How can a small protein grip a surface where greasy side chains sit among charged ones and a strand offers backbone hydrogen bonds? It must cover the nonpolar groups while leaving the polar ones with partners or water. That is the problem posed by this site on an rRNA small subunit methyltransferase F RNA-binding PUA-like domain-containing protein from unclassified Archaea.

Target sequence, possibly one domain of the protein: MTIYTPLKRQELKILKERLKDDYNFITSKDWFFYELGSGRIWLFTPELNDFDTSKLNVESIGLYFAFLDDKRLRLSPEAAQLVGKTATKNVFTLTDEQADEIIKGFDIETNTNLDAEYIILKTSKGILGVGKNHKSKILCQFRKNRRIRKL

Starting minibinder, 79 residues: MSEEEIEEIVELFMEKFKELAKLFANNPNTLAFIAKGESDEDVERVLKALEKRLAEKGYRIRFKKIGKGTLFAIIEKIQ

The predicted pose of the binder on its target:
């Protein structure tokens, strides 16, 4: 009885297709995806995480990667940074002023000319995360860290 | 488990934590892992020691028993 399970073959295929379609991104062979509740996908990279001692083993250190359902792929900020390193689609570069505004929680008035509902936001200092691409706006998806949801 | 053994394990974890943090331009907000040891008490002692070290770096840890000697842990950034 585990509280998370490996993504099933079909779900993994869908995730990989969505990452390719939305961001032209190819996952690493060393990336393993797990689901923790409906649509919440975690990434584990064993080569970074596993260690074993004579008395204790630490299995897989992972991060929250994305929410995925039939309609949406919403990357976490951490996943956006990983995906954004090589993404060639649906990446929008913010000006310094726009970055400051969206970090403060304000939406950005701009036409992105991008197709994806969630776009990766790049600044002069790196990848911030994603914004929701809606009409002539980028909607802020950043809030102060929330408390852990029920485990 | 001796205090020396606990500290060795905590140091190994903190090295892996640093490696993972280097993958991101920003500090990670939420991490998870599974810890498995000979007994619940051994694993809990390690996680409590780890809690102190993570708090110094601005992280909270919460954990839940999921099997004999096996705990699932979530590390979350404190603001």
């Amino acid at each position: 009885m585990t509280i998370y399970t490996p993504l099933k073959r079909q779900e993994l295929k869908i995730l990989k297709e969505r990452l390719k379609d939305d961001y032209n991104f190819i996952t690493s062979k060393d990336w393993f995806f797990y689901e923790l509740g409906s649509g919440r996908i975690w990434l584990f990279t064993p080569e970074l995480n596993d260690f074993d001692t004579s008395k204790l083993n630490v299995e897989s250190i992972g991060l929250y990667f994305a929410f995925l359902d039939d309609k949406r792929l919403r990357l976490s900020p951490e996943a956006a940074q990983l995906v954004g390193k090589t993404a060639t689609k649906n990446v929008f570069t913010l000006t310094d002023e726009q970055a400051d505004e969206i970090i403060k929680g304000f939406d950005i008035e701009t036409n992105t000319n991008l197709d994806a509902e969630y776009i990766i936001l790049k600044t002069s200092k790196g990848i911030l995360g994603v914004g929701k691409n809606h009409k002539s706006k980028i909607l802020c998806q950043f809030r102060k860290n929330r408390r852990i949801r029920k485990l | 488990m001796s205090e020396e053994e606990i500290e060795e394990i905590v140091e190994l974890f903190m090295e892996k934590f640093k490696e993972l943090a280097k993958l991101f331009a920003n500090n990670p907000n939420t991490l998870a892992f599974i810890a498995k040891g000979e007994s619940d008490e051994d694993v809990e002692r390690v996680l409590k020691a780890l809690e102190k070290r993570l708090a110094e770096k601005g992280y909270r840890i919460r954990f839940k028993k999921i099997g004999k000697g096996t705990l699932f842990a979530i590390i979350e950034k404190i603001q």

All structures and binding verdicts here are computed predictions, untested by experiment.

Initially, the binder's first helix lies against target Phe51, Lys55, Leu56 and Ile61. The following loop reaches target Glu78 and Gln81, and the first strand pairs with the target backbone at Asn57, Glu59 and Gly62. Every change is made in the binder, and each design is built from and compared with the reference, the best design so far.

Problem: What does K16P, in the first helix, do to binding?

Solution: It is predicted to impair binding. Binder Lys16 rests against target Phe51, whereas the proline design has no reliable pose. Proline lacks a backbone amide hydrogen and probably disturbs the helix.

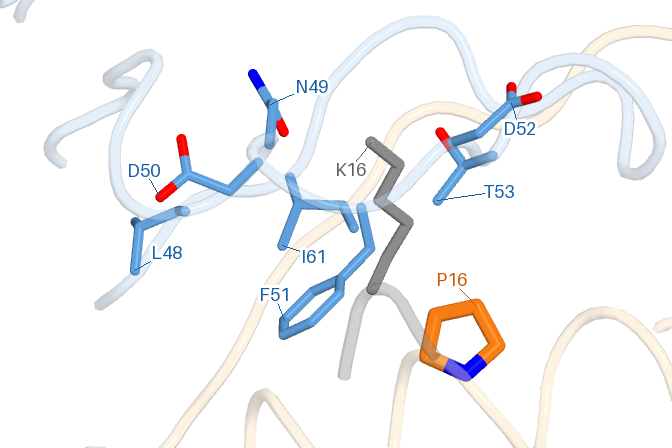
K16P near target Asp50 and Phe51, with the old side chain gray, the new one orange and target residues blue. These views use one predicted model apiece and draw its polar contacts as dashes; the text follows the consensus of the predictions, so the two can differ.

Problem: How do E5G and K16E, both in the first helix, fare together?

Solution: The pair is predicted to impair binding. In the reference, binder Glu5 forms a salt bridge with target Lys55 and binder Lys16 touches target Phe51; the new design cannot be placed with confidence. Glycine may loosen the helix and glutamate may repel target Asp50, but the effects cannot be separated.

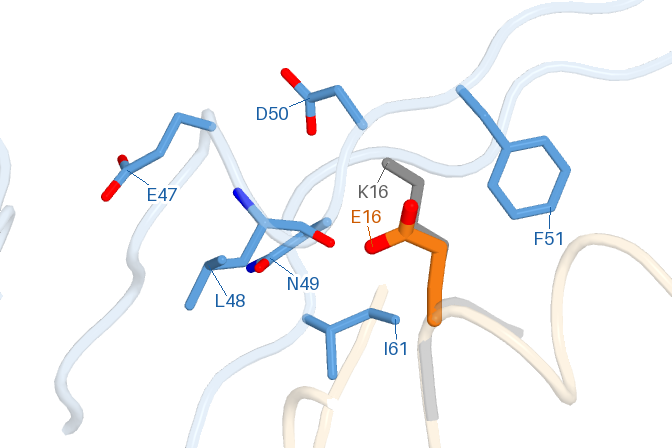
K16E overlaid on the reference pose, near target Glu47, Asp50 and Phe51.

Problem: L20Y puts an aromatic side chain late in the first helix. What follows?

Solution: Binding is predicted to improve greatly, and this design becomes the reference. Binder Leu20 touches target Leu48 and Ile61. Tyrosine keeps the Ile61 contact while lying against target Glu47 and hydrogen bonding to it, so a ring with a polar tip seems to suit this border between greasy and charged surface. Binder Phe24 also gains target Thr45 and Ile61, although some contacts go, including the salt bridge of binder Glu5.

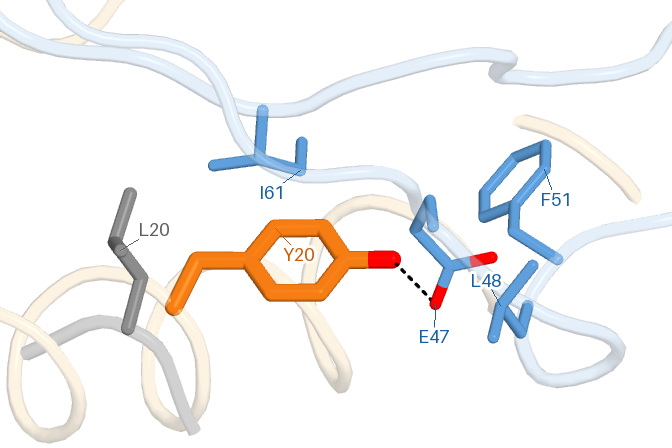
L20Y with target Glu47, Leu48, Phe51 and Ile61.

Problem: What is the effect of F24V, in the loop after that helix?

Solution: It is predicted to impair binding severely. Binder Phe24 spans target Thr45, Ile61, Leu63 and Leu82, and with valine no dependable pose emerges. The short side chain probably cannot cover this largely nonpolar patch.

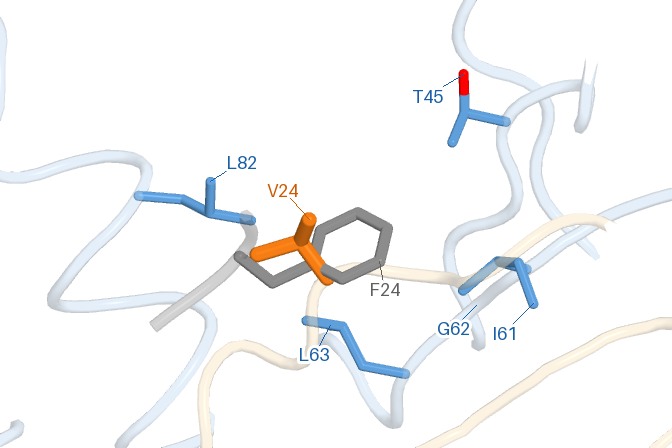
F24V overlaid on the reference pose, with target Thr45, Ile61, Leu63 and Leu82.

Problem: F72V makes the same exchange in the third strand. How does it fare?

Solution: This change is predicted to improve binding and is carried forward. Binder Phe72 contacts target Tyr4 and Phe44, while valine keeps only Tyr4, and a salt bridge from binder Glu38 to target Lys55 disappears. The contacts do not explain the gain; valine's preference for strands may contribute.

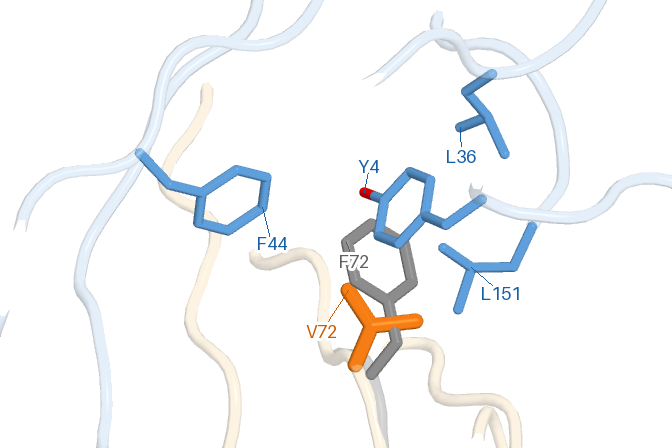
F72V with target Tyr4, Leu36, Phe44 and Leu151.

Problem: What happens when E15R and K16Y alter neighbours in the first helix?

Solution: Together they are predicted to impair binding greatly. Binder Glu15 has no consistent partner, but binder Lys16 now forms a salt bridge with target Asp50 besides touching target Phe51. The new design's placement is uncertain. Losing that charge pair is a plausible cause, though arginine could contribute.

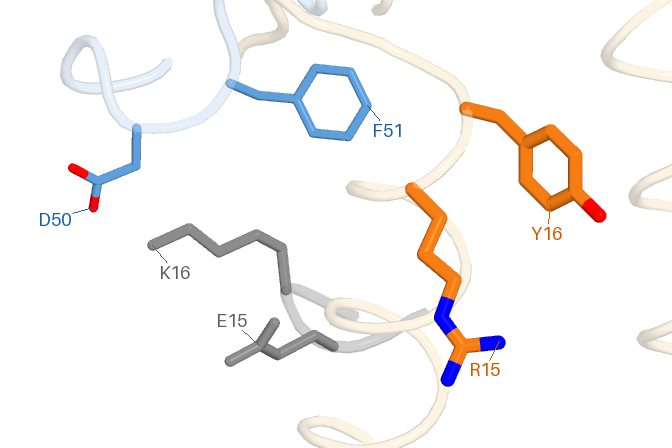
K16Y and E15R overlaid on the reference pose, with target Asp50 and Phe51.

Problem: K16L in the first helix and K64I in the second strand make two lysines nonpolar. What results?

Solution: The prediction is sharply impaired binding. Binder Leu16 touches target Glu47 in place of Asp50 and Phe51, and the salt bridge is gone. Binder Ile64 meets target Tyr4, giving up lysine's contact with target Leu151 and its hydrogen bond to the backbone of target Thr2. The new contacts apparently fail to repay the lost polar bonds, but either change could be responsible.

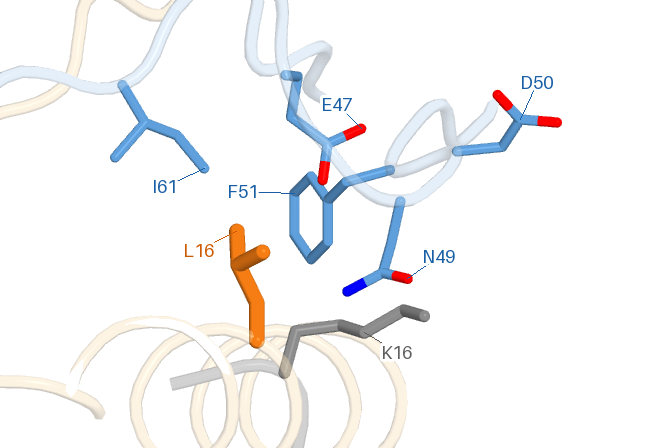
K16L with target Glu47, Asp50 and Phe51.

Problem: How does binding respond to A35L in the first strand with G67A in the second?

Solution: It is predicted to improve, and both changes join the reference. Binder Ala35 only grazes target Leu56, Asn57 and Val58, whereas leucine settles against Val58, a contact that binder Phe33 gives up. Binder Ile34 also gains target Ser60. Binder position 67 has no lasting contact before or after. Leucine may fill space better and alanine may steady the strand, so neither earns sole credit.

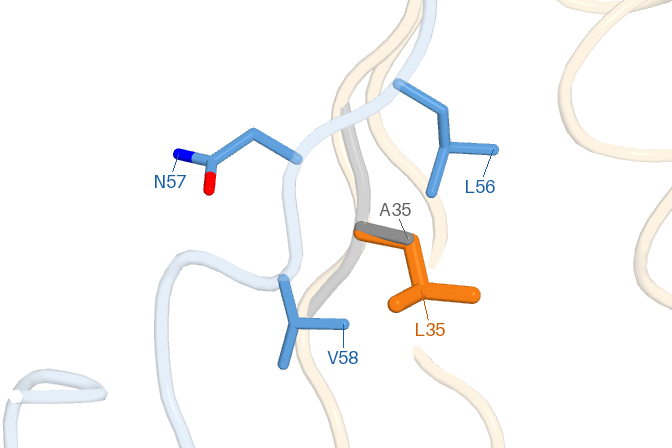
A35L with target Leu56, Asn57 and Val58.

Problem: What comes of pairing E15R in the first helix with N29V in the following loop?

Solution: These changes are predicted to impair binding heavily. Binder Glu15 has no steady hold on the target, while binder Asn29 makes a backbone hydrogen bond with target Glu78. The design yields no trustworthy pose, leaving the cause open.

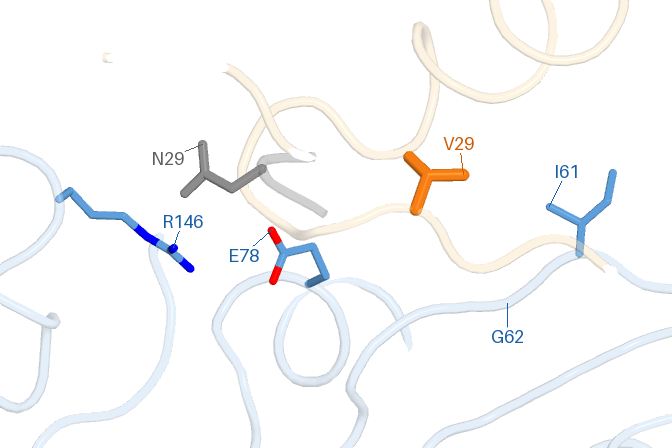
N29V overlaid on the reference pose, near target Glu78 and Arg146.

Problem: What does N29V do alone?

Solution: It too is predicted to impair binding greatly, so the loss does not require E15R. Binder Val29 keeps the backbone bond with target Glu78 and adds contact with target Arg146, while binder Glu5 loses its salt bridge. These differences hardly explain so large an effect. Perhaps asparagine supports a loop shape that branched valine resists.

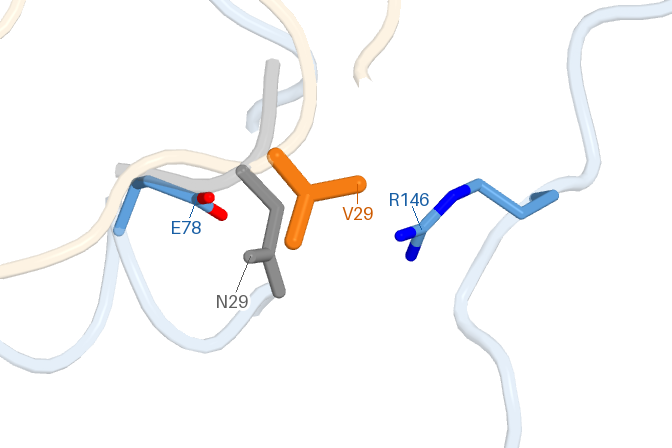
N29V with target Glu78 and Arg146.

Problem: How does the loop change F24V fare in the present reference?

Solution: Again it is predicted to impair binding severely. Binder Phe24 covers target Thr45, Ile61, Gly62, Leu63 and Leu82, and the valine design cannot be reliably positioned. The same result in two backgrounds suggests that the ring is an anchor.

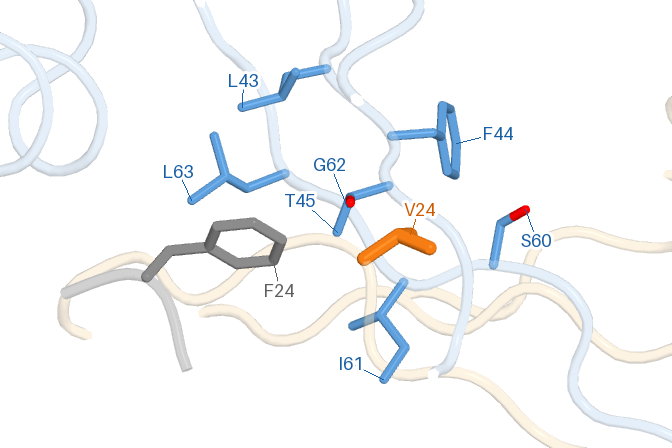
F24V overlaid on the reference pose, with target Thr45, Ile61, Gly62 and Leu63.

Problem: E19Y trades an acid for a ring in the first helix. What is the outcome?

Solution: Predicted binding is greatly impaired. Binder Glu19 only brushes target Asn49, and the tyrosine design has no convincing pose. So faint a contact does not account for the result.

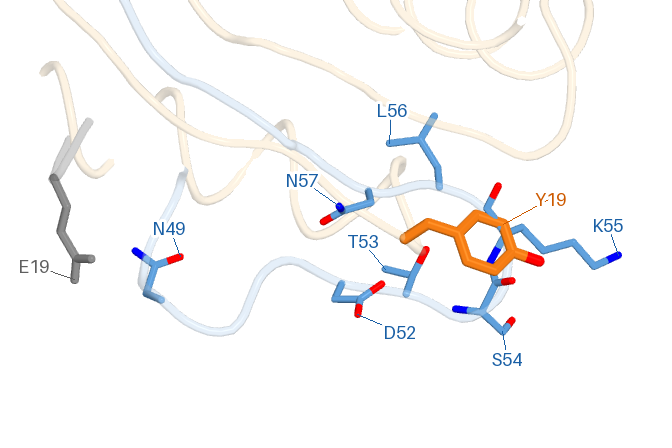
E19Y overlaid on the reference pose, with target Asn49, Asp52 and Thr53.

Problem: What does F63E, in the second strand, do?

Solution: It is predicted to impair binding strongly. Neither side chain has a steady target contact, yet the binder shifts: its Phe13 leaves target Phe51, its Leu23 leaves target Ile61, and its Phe24 trades target Thr45 for Glu78 and Gln81. Binder Phe63 may support the fold, which a charge there could disturb.

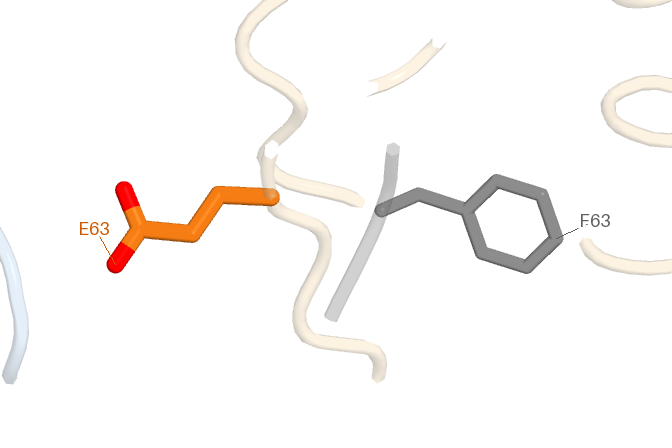
F63E with the old binder laid onto the new pose and no target residue close enough to draw.

Problem: F33N and I74T put polar residues in the first and third strands. How does the design compare?

Solution: The changes are predicted to impair binding greatly. Binder Phe33 lies on target Ile61, and binder Ile74 on target Tyr4 and Trp42; their replacements give no credible pose. Smaller polar groups probably cover these surfaces poorly, although each change's share is unknown.

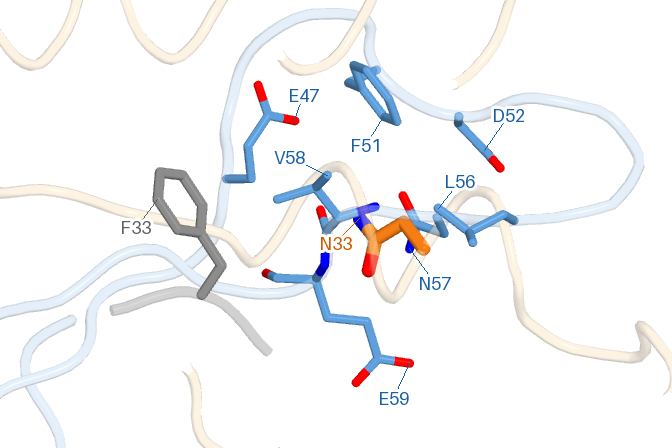
F33N overlaid on the reference pose, with target Phe51, Leu56 and Val58.

Problem: What about K16Y, in the first helix, by itself?

Solution: This single change is predicted to impair binding severely. The design has no secure placement, whereas binder Lys16 pairs with target Asp50 and leans on target Phe51. Lysine offers both a positive tip and a nonpolar stem, a combination that proline, glutamate, leucine and tyrosine all lack, which may explain why their designs fall behind.

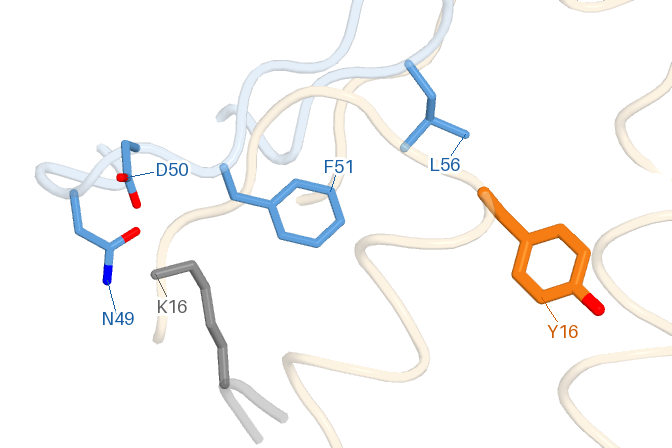
K16Y overlaid on the reference pose, near target Asp50 and Phe51.

Problem: E5Q removes a charge early in the first helix. What happens?

Solution: It is predicted to leave binding about the same, and the reference stands. Binder Gln5 still touches target Lys55 but lacks glutamate's salt bridge. Binder Glu38 gains a bridge to that lysine, which may compensate.

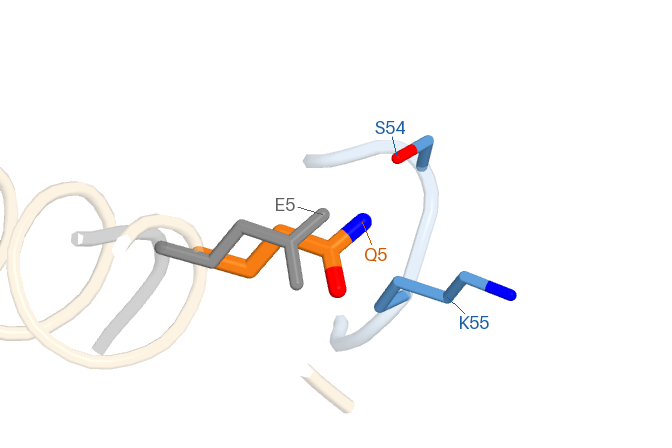
E5Q with target Ser54 and Lys55.

Problem: What is the effect of L31T in the first strand with I78E in the binder's tail?

Solution: The pair is predicted to impair binding greatly. Binder Leu31 scarcely reaches target Gly62, binder Ile78 has no regular partner on the target, and the new design's pose is unresolved. The contacts offer little explanation; either nonpolar residue might support the binder's own fold.

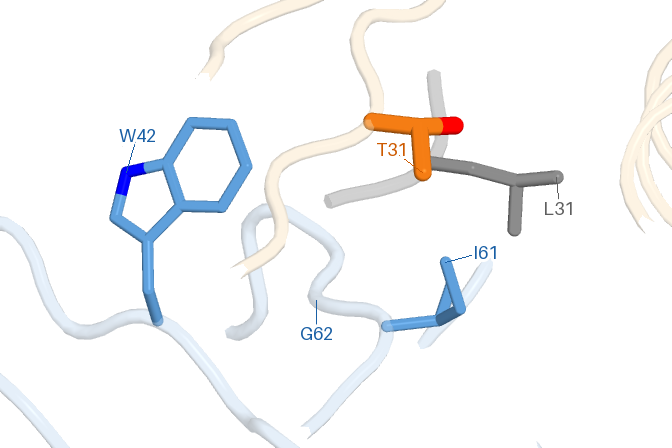
L31T with target Trp42, Ile61 and Gly62.

The best design overall carries L20Y, A35L, G67A and F72V. Its interface is modelled with confidence, and the changes together are predicted to improve binding greatly over the start.

Final sequence: MSEEEIEEIVELFMEKFKEYAKLFANNPNTLAFILKGESDEDVERVLKALEKRLAEKGYRIRFKKIAKGTLVAIIEKIQ

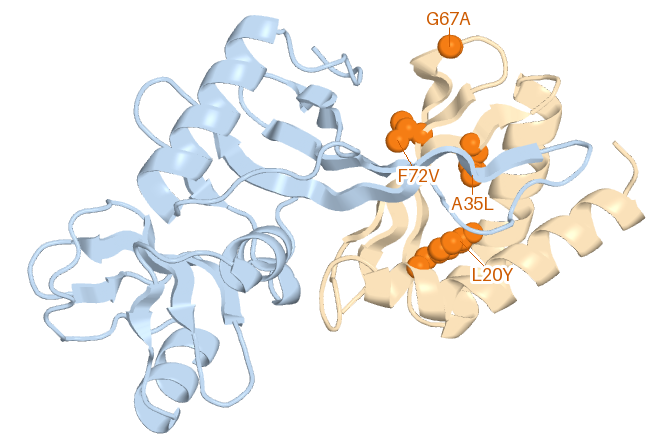
The final complex, with the target pale blue, the binder pale orange and side chains that differ from the start as orange spheres.

The predictions favor a binder that pairs its first strand with the target backbone between Asn57 and Gly62 and surrounds that pairing with nonpolar side chains. The clearest preferences are for tyrosine at binder position 20, reaching target Glu47 and Ile61; a large ring at 24, over the patch around target Leu63; and lysine at 16, serving both target Asp50 and Phe51. Valine is preferred to phenylalanine at binder position 72. Support for binder Leu35, Ala67, Phe33 and Ile74 comes only from paired changes, while the charge at binder position 5 appears dispensable.

The predictions argue against shrinking binder Phe24, replacing Lys16, or introducing valine at 29, tyrosine at 19 or glutamate at 63. The last two cases warn that a binder residue with little or no target contact is not necessarily free to change.